Researcher: The target is 5-formyltetrahydrofolate cyclo-ligase from Nitrososphaeria, a folate-metabolism enzyme; the sequence shown may be only one domain of it. The binder is a minibinder of 64 residues.
Target sequence: MSGNKDLLRIRFLSFRKNLSSYDVFIKSWFAQENFLNSIFFSKSKAIGVYYPILNEVQTFRIIRKSLLLKKRVCLPRMQDGKITFHSITNLNNLKTGKYNIKEPLLKVNYECENIDTLITPGIVFDRLGYRIGYGKGYYDGFLERFSKSKNNITSIGLGYEFQIILEFIPYEPHDIKLDVLITNKEIVLT
Starting binder: MSEEEKLTIKMFKEGKKIMKVVRQIRKKNKSDPSKLTEEQKKKFKKLIRYYAGGYITDEDLKKL

A model of the two together, with the target as the first chain:
């Protein structure tokens, strides 16, 4: 079944790559609007959110509104095969890491311990809340570790409408189902 | 309130107005980008610079 996931990944990365910068901006605007108008945003106090790359749904409205409302905003770093989240106070004090990805500075951006809401990227989502990512399992590993600490976290997949498929993604026992999917067209409670 | 916070509020408010128009144009017909006024195009480009850190070209706007 891994070959089927790889074919879906390649196909949907191609669909995403073929979006114009214009389509990315407009679709991202409304995907973020759906989150910003939701109970998941209004109830959140500490949000883990990605910095978008490679035509991913943009998150800059979420980040800026969260900072304006004095919510804690936490961005990911990749270290030693795992993902950790670190608070930021603005978008201007990020360093450019490998592959030109902006990430928090470790010496001034402390790791977030109490994230209540996680905005997760993906390439494909199914309506059960499973996803195909880049194949490294970083978000599944993070969510599994967080579950063991008994913290309540709401996990949200943020995507374009075309990234939710009707078929079911084959999952492994360690794959973590997302609680919510949000696109530019709908919110799905899984 | 900081100047950055004031700008954030302004861009959210103005952004909602222009993006409602953009959505309606796309819903009806993408073949007529002239439906945005020059002032609306200027505001749309400003939003993209603010939120995406980049620029959309006039050629891209023709696809609206």
């Amino acid at each position: 079944m891994s070959g089927n996931k790889d074919l879906l990944r390649i196909r949907f990365l191609s669909f995403r790559k073929n979006l114009s910068s214009y389509d990315v901006f407009i679709k991202s605007w409304f995907a973020q609007e759906n989150f910003l108008n939701s109970i998941f945003f209004s109830k959140s106090k500490a949000i883990g959110v990605y910095y978008p790359i490679l035509n991913e749904v943009q998150t800059f409205r979420i980040i800026r509104k969260s900072l304006l409302l004095k919510k804690r905003v936490c961005l990911p770093r990749m270290q030693d095969g795992k993902i950790t989240f670190h608070s930021i106070t603005n978008l201007n004090n990020l360093k450019t890491g490998k592959y030109n990805i902006k990430e928090p500075l470790l010496k001034v951006n402390y790791e977030c311990e109490n994230i209540d809401t996680l905005i997760t990227p993906g390439i494909v989502f199914d309506r059960l809340g499973y996803r195909i990512g880049y194949g490294k399992g970083y978000y599944d590993g993070f969510l599994e570790r967080f579950s063991k600490s008994k913290n309540n976290i709401t996990s949200i997949g943020l995507g374009y409408e075309f990234q939710i498929i009707l078929e079911f993604i084959p999952y492994e026992p360690h794959d973590i189902k997302l609680d919510v999917l949000i696109t530019n067209k709908e919110i799905v409670l899984t | 309130m900081s100047e950055e916070e004031k700008l954030t509020i302004k861009m959210f408010k103005e952004g909602k107005k222009i993006m409602k128009v953009v959505r309606q144009i796309r819903k009806k017909n993408k073949s007529d980008p002239s439906k945005l006024t020059e002032e609306q195009k200027k505001k749309f480009k400003k939003l993209i610079r603010y939120y995406a850190g980049g620029y959309i070209t006039d050629e891209d706007l023709k696809k609206l």
Where on the target does the binder sit?

Modeller: Mostly on two target helices. One presents Ser21, Tyr22, Phe25, Ile26, Trp29 and Phe30, a largely greasy surface with Asp23, Lys27 and Glu33 nearby. The other carries Phe60, Arg61, Arg64, Lys65 and Leu68, so it is strongly basic. Loop residues Asn55, Gln58 and Lys70 lie at the edges. The binder answers with its first helix, its second helix and the loops around them. Every structure here, and every verdict on whether binding improves or worsens, is a computer prediction that no experiment has checked.

Researcher: Step 1 makes two changes in the binder's helices, Phe12→Met and Tyr51→Arg. What do the old residues do?

Modeller: Binder Phe12 packs against target Leu36, Arg61 and Lys65, while binder Tyr51 lies against Trp29, Phe60, Arg61 and Arg64. The pair is predicted to bind far more weakly, so the starting design stays the running best. The model finds no reliable placement for the variant, leaving no new contacts to read. A likely factor is charge: Arg51 would put a positive group where the target already has Arg61 and Arg64. The share due to Met12 is unknown.

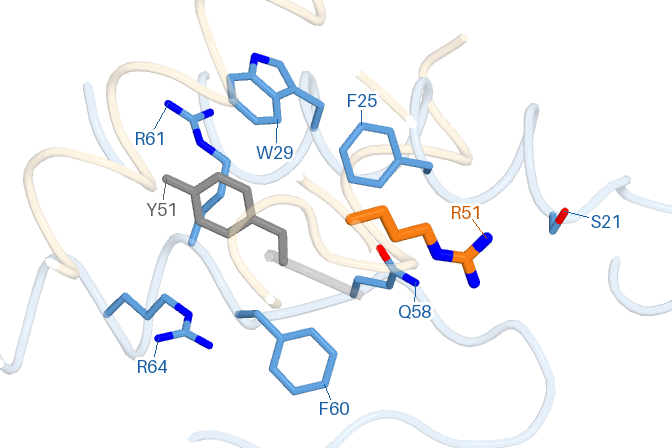
Step 1, binder Tyr51→Arg laid onto the earlier design's pose, near target Trp29, Phe60, Arg61 and Arg64; the old side chain is gray, the new one orange and the target's residues blue. In every panel, a dashed line is a polar contact in that particular model; the text follows the consensus of the predictions, so the two can differ.

Researcher: Step 2 stays in the first helix, with Ile9→Val and Gly15→Val. What is at stake there?

Modeller: Ile9 packs on target Leu68, and Gly15 only grazes Trp29. In silico, the double variant underperforms the running best by a wide margin, and the starting design is kept. Again the binder has no dependable pose. Val9 is a small trim of a greasy side chain, whereas Val15 adds bulk where there was none, so crowding near Trp29 is the likelier problem, though the two changes are not separated.

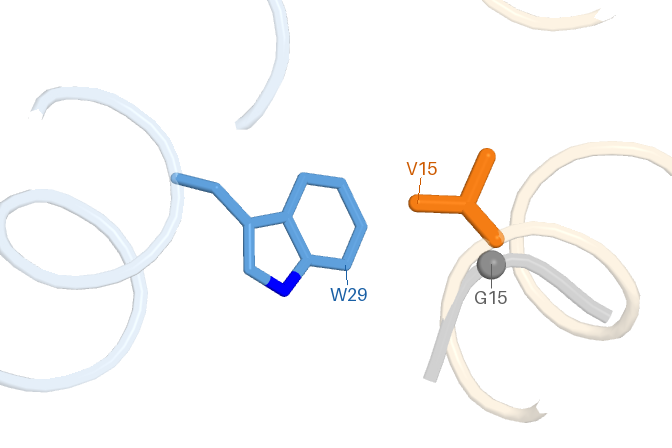
Step 2, binder Gly15→Val beside target Trp29.

Researcher: Step 3 tries Met19→Val and Arg23→Met, further along the same helix. What do they touch?

Modeller: Met19 reaches target Phe25, Ile26, Trp29 and Phe30; Arg23 lies against Phe30. Together the changes are predicted to diminish binding severely, and the running best does not move. Val19 keeps Ile26, Trp29 and Phe30 but loses Phe25, while Met23 gains Ile26 beside Phe30. Binder Arg26 also comes off Ile26. The shorter Val19 probably fills less of the greasy surface, but that may not account for so large a drop.

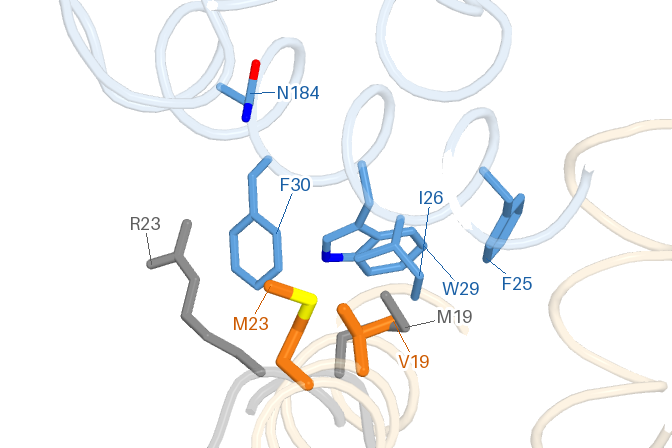
Step 3, binder Met19→Val and Arg23→Met near target Phe25, Ile26, Trp29 and Phe30.

Researcher: In step 4 the changes are Gly15→Gln and Tyr50→Phe. Residue 50 is in the second helix; what does it contribute?

Modeller: Tyr50 packs on target Arg64 and hydrogen-bonds to it through its own backbone. Gly15 still has only its slight touch on Trp29. This version is predicted to bind far more weakly than the starting design, which remains the running best. No trustworthy pose emerges. Gln15, like Val15 before it, puts a larger side chain in a tight spot, which may be the cause; Phe50 cannot be judged from this pairing.

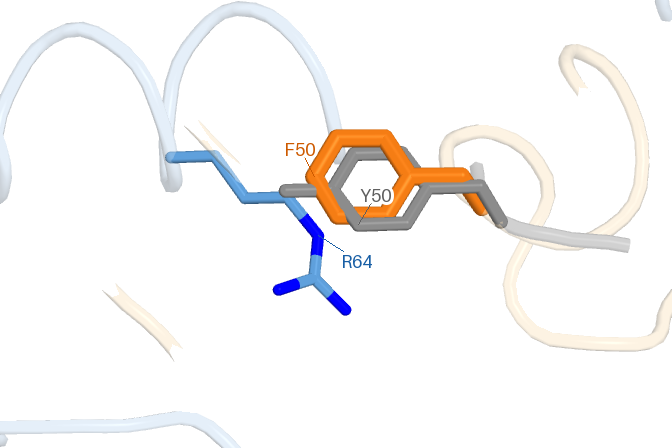
Step 4, binder Tyr50→Phe beside target Arg64.

Researcher: Step 5 returns to position 12 with Phe12→Glu, and adds Asn29→Asp in a loop. What changes hands?

Modeller: Phe12 packs on target Leu36, Arg61 and Lys65; Asn29 has no steady contact. The pair outperforms the starting design in silico and becomes the running best, so both changes are carried forward. Glu12 now forms a salt bridge with Arg61, and binder Glu4 gains one with Arg64. Asp29 just grazes Lys27. There is a cost: binder Lys16 gives up its salt bridge with Glu33 and sits near Arg61 and Lys65, like charge facing like. The probable benefit is negative charge meeting a basic patch, though Asp29's share is not isolated.

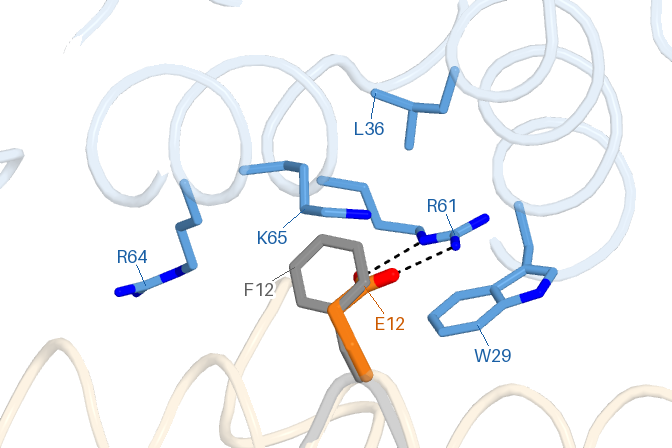
Step 5, binder Phe12→Glu near target Leu36, Arg61, Arg64 and Lys65.

Researcher: On that new background, step 6 makes Glu4→Met and Leu47→Tyr. What is being replaced?

Modeller: Glu4 holds its salt bridge with target Arg64, and Leu47, in the second helix, packs on Phe25 and Trp29. The prediction is a large loss of binding, so the step 5 design stays. Met4 finds no steady partner. Tyr47 has only a faint touch on Phe25, and binder Tyr51 shifts onto Phe25, leaving Trp29 and Phe60. Tyr47 is probably too bulky for the place Leu47 fills, while Met4 removes a useful charge; their effects remain mixed.

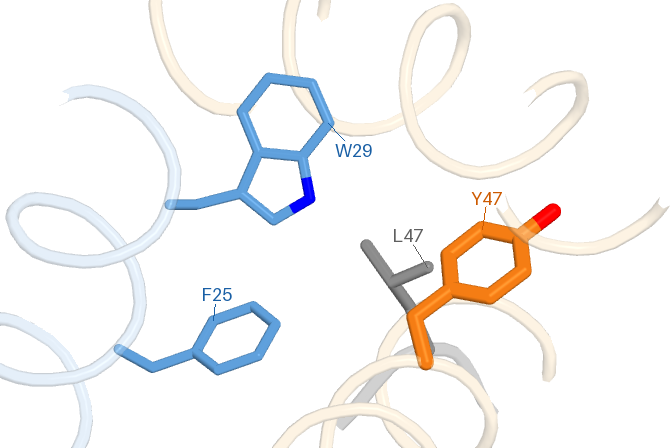
Step 6, binder Leu47→Tyr near target Phe25 and Trp29.

Researcher: Step 7 pairs Tyr50→Gln with Ile56→Lys. What do those two hold now?

Modeller: Tyr50 has its packing and backbone hydrogen bond at target Arg64; Ile56, in a loop, packs on Ser21 and Phe25. With both replaced, the binder is predicted to bind much more weakly, and the running best is unchanged. Gln50 hardly meets Arg64, and Lys56 has no steady contact. Binder Leu47 also loses Trp29. Swapping greasy surface for polar or charged groups likely hurts here, but the step cannot say which swap matters more.

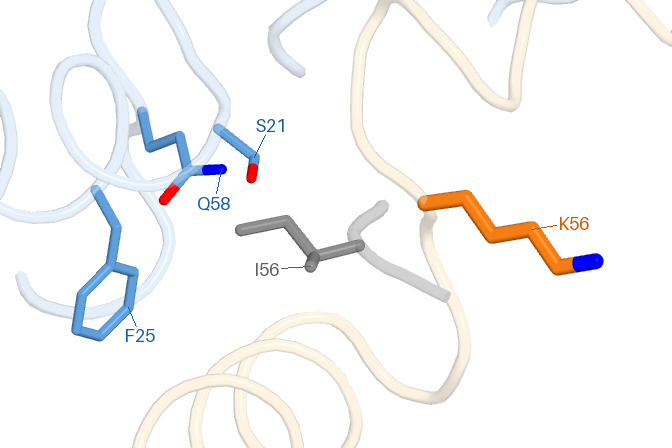
Step 7, binder Ile56→Lys near target Ser21, Phe25 and Gln58.

Researcher: Step 8 looks at two loop residues, Arg26→Met and Tyr55→Phe. What are they doing?

Modeller: Arg26 sits close to target Lys27, a like-charge pairing. Tyr55 packs on target Pro52, Ile53, Gln58 and Phe60, and its side chain hydrogen-bonds to the backbone of Asn55. The variant is predicted to bind about as well as the running best, which is kept. Met26 packs on Ile26; Phe55 meets target Tyr51, Pro52 and Phe60 without the hydrogen bond. Losing that bond may be offset by relieving the charge clash, though a pair of neutral changes would look the same.

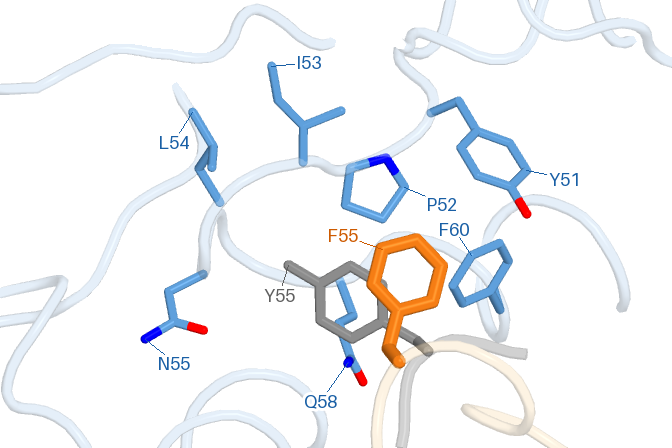
Step 8, binder Tyr55→Phe near target Tyr51, Pro52, Asn55, Gln58 and Phe60.

Researcher: For step 9 the changes are Tyr50→Leu and Asp60→Glu, the second in the third helix. What does Asp60 add?

Modeller: Its backbone hydrogen-bonds to target Tyr22. Tyr50 still packs on Arg64 and bonds to it through the backbone. In silico this pair falls far short of the running best, which stands. Leu50 keeps the backbone bond but not the packing, Glu60 has no steady contact, and the whole binder shifts. Leu50 lacks the flat aromatic ring that can lie against an arginine, a plausible part of the loss; the disturbance at position 60 is another.

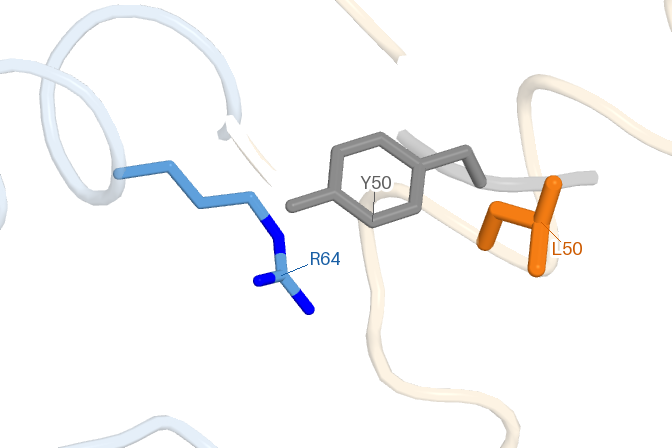
Step 9, binder Tyr50→Leu beside target Arg64.

Researcher: Step 10 combines Glu4→Gly with Arg26→Met. Does Glu4's salt bridge matter by itself?

Modeller: Before the changes, Glu4 pairs with target Arg64 and Arg26 sits near Lys27. The outcome is predicted binding level with the running best, so nothing is carried forward. Gly4 makes no steady contact, and Met26 only brushes Ile26. Meanwhile, binder Asp29 forms a salt bridge with Lys27, though it also comes near Glu161, another negative charge. That new bridge may compensate for the lost one, so Glu4 looks helpful at most, not indispensable.

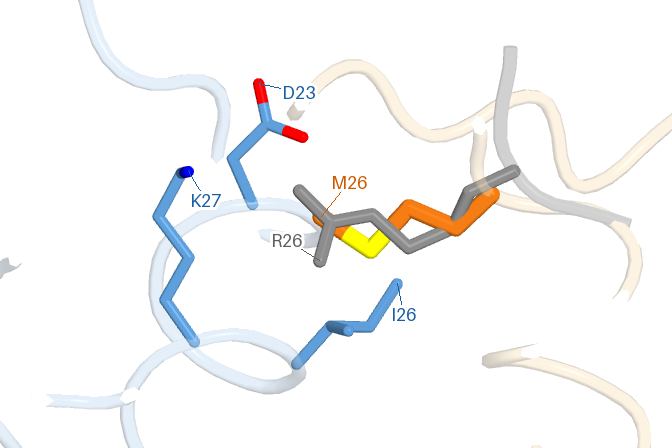
Step 10, binder Arg26→Met near target Asp23, Ile26 and Lys27.

Researcher: Step 11 tries Tyr50→Phe again, now with Tyr55→Leu. What do the old residues offer?

Modeller: Tyr50 offers its packing and backbone bond at target Arg64. Tyr55 offers packing on Pro52, Ile53, Gln58 and Phe60, plus the side-chain hydrogen bond to the backbone of Asn55. The two changes are predicted to boost binding, and this design becomes the running best with both included. Phe50 keeps both of Tyr50's contacts. Leu55 turns to Ser21, Val24, Phe25 and Gln58. A greasy side chain against Val24 and Phe25 is the likelier source of the gain, since little changes at position 50, but the step does not prove it.

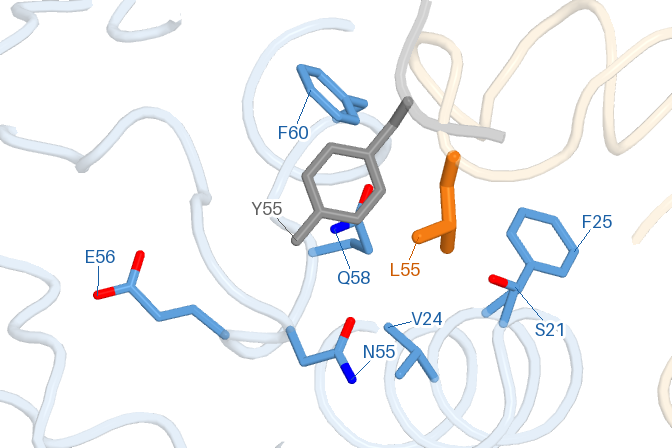
Step 11, binder Tyr55→Leu near target Ser21, Val24, Phe25, Asn55, Gln58 and Phe60.

Researcher: Step 12 builds on that with Leu47→Val and Ile56→Phe. What do they start from?

Modeller: Leu47 packs on target Phe25 and Trp29, and Ile56 on Ser21 and Tyr22. Predicted binding is essentially unchanged, so the step 11 design is retained. Val47 keeps both partners, while Phe56 keeps its two and adds Phe25. Both replacements remain greasy and suit the same surface, which fits the flat result.

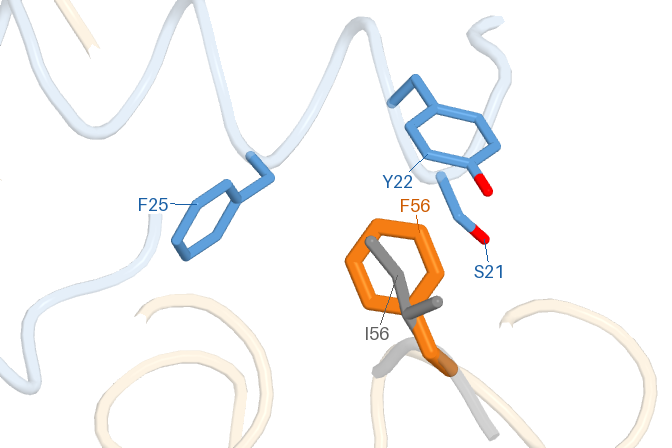
Step 12, binder Ile56→Phe near target Ser21, Tyr22 and Phe25.

Researcher: In step 13, Leu47→Val comes with Tyr51→Phe. Does Tyr51 need its hydroxyl?

Modeller: Tyr51 packs on target Phe25, Trp29, Arg61 and Arg64, with Leu47 beside it on Phe25 and Trp29. The double variant is predicted to bind more weakly, and the running best holds. Yet Phe51 and Val47 keep all those partners. What moves is binder Leu55, which leaves Ser21, Val24 and Phe25 for Pro52 and Phe60. Since Val47 is tolerated in step 12, the missing hydroxyl is a suspect, but no contact shows why.

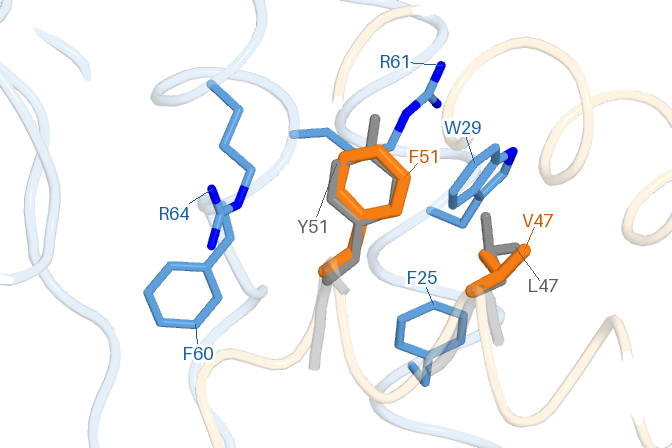
Step 13, binder Tyr51→Phe and Leu47→Val near target Phe25, Trp29, Arg61 and Arg64.

Researcher: Step 14 uses methionine twice, Leu47→Met and Leu61→Met. Where is Leu61?

Modeller: In the third helix, just touching target Tyr22; Leu47 packs on Phe25 and Trp29. This design underperforms the running best in silico and is set aside. Both methionines keep the contacts of the leucines they replace. Again binder Leu55 leaves Ser21, Val24 and Phe25, this time for Phe60. That shift may account for the loss, but the contacts do not reveal which methionine causes it.

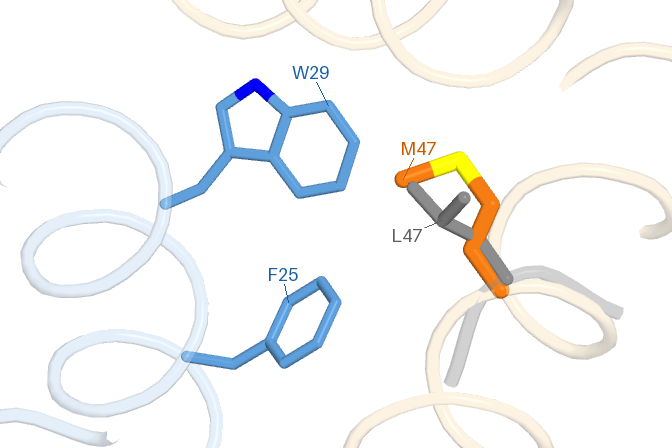
Step 14, binder Leu47→Met near target Phe25 and Trp29.

Researcher: Step 15 changes that loop residue directly, Leu55→Arg, along with Leu64→Ile near the end of the chain. What are the old contacts?

Modeller: Leu55 packs on target Ser21, Val24, Phe25 and Gln58; Leu64 just reaches Tyr22. The pair is predicted to diminish binding, leaving the running best in place. Arg55 hydrogen-bonds to target Tyr51 and packs on Phe60, while Ile64 packs on Tyr22. A charged side chain is a poor substitute on the greasy patch Leu55 covers, which likely outweighs the new bond, although Ile64's effect is not separated.

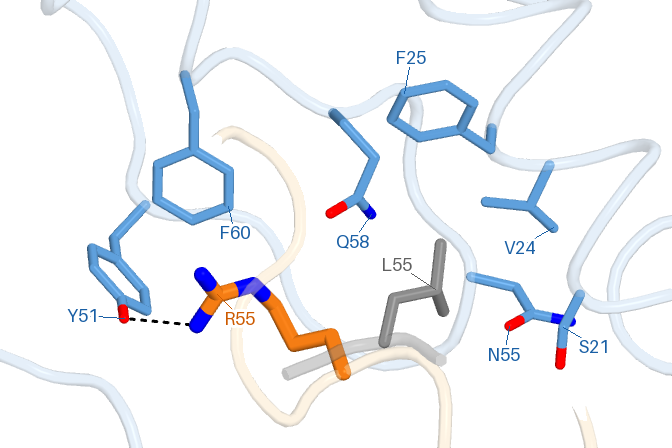
Step 15, binder Leu55→Arg near target Ser21, Val24, Phe25, Tyr51 and Phe60.

Researcher: Step 16 is Glu5→Val with Leu64→Val. What does Glu5 do?

Modeller: It packs on target Leu68 and forms a salt bridge with Lys70, while Leu64 lightly touches Tyr22. Weaker binding is predicted, and the running best is unchanged. Val5 still packs on Leu68 but cannot pair with Lys70; Val64 packs on Tyr22. Binder Leu55 also drifts from Ser21 and Val24. The lost salt bridge is a reasonable cause, with Val64 as an unresolved second influence.

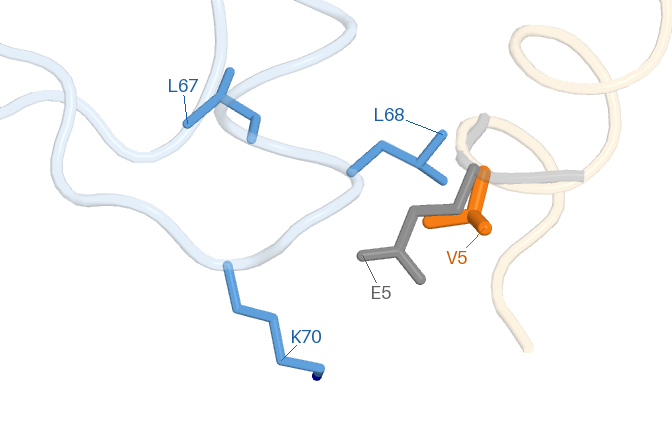
Step 16, binder Glu5→Val near target Leu67, Leu68 and Lys70.

Researcher: Step 17 makes Leu47→Ile and puts the tyrosine back with Phe50→Tyr. What do these residues hold?

Modeller: Leu47 holds target Phe25 and Trp29; Phe50 packs on Arg64 and bonds to it through its backbone. The variant matches the running best in silico, so the step 11 design is kept. Ile47 and Tyr50 preserve every one of those contacts, and binder Thr8 gains Leu68. Similar size at 47 and an aromatic ring at 50 probably explain why so little changes.

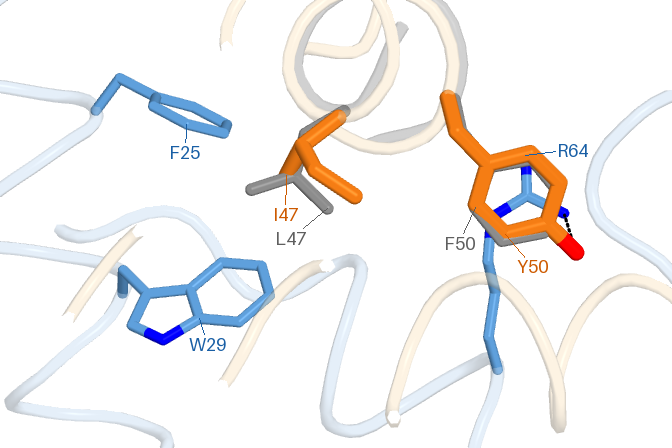
Step 17, binder Leu47→Ile and Phe50→Tyr near target Phe25, Trp29 and Arg64.

Researcher: Which design finishes as the best, and what does it carry?

Modeller: The step 11 design, with Phe12→Glu, Asn29→Asp, Tyr50→Phe and Tyr55→Leu. It is predicted to bind far more tightly than the starting design.
Final binder: MSEEEKLTIKMEKEGKKIMKVVRQIRKKDKSDPSKLTEEQKKKFKKLIRFYAGGLITDEDLKKL

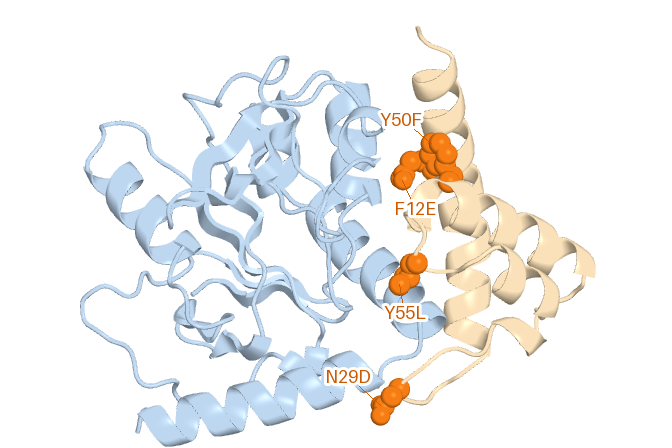
The whole final complex, with the target in pale blue, the binder in pale orange and the side chains that differ from the start as orange spheres.

Researcher: What, then, does this target want from a binder?

Modeller: The predictions favor two kinds of chemistry. Against target Phe25, Ile26, Trp29 and Phe30, they favor greasy side chains that fit: Met19, Phe44 and a compact aliphatic residue at 47. Leu, Val and Ile all keep the contacts at 47; Tyr fares badly there, and Met does less well, each in a pair. Leu55 appears to extend this surface towards Val24, and Ile or Phe serves at 56, where Lys accompanies a large loss.

Against the basic side, negative charge is favored: Glu12 facing Arg61 and Glu5 facing Lys70. Glu4 can pair with Arg64 but seems dispensable in one combination. Position 50 favors an aromatic ring on Arg64, with Phe and Tyr nearly interchangeable, while Gln and Leu belong to much weaker pairs. Tyr51 is best left alone: Arg accompanies a large loss, and Phe a smaller one.

It also seems wise to keep Gly15 small and Asp60 unchanged, and to avoid positive charge beside Arg61 and Arg64. Most of these changes are tested in pairs, so they are leads to test singly, not settled rules.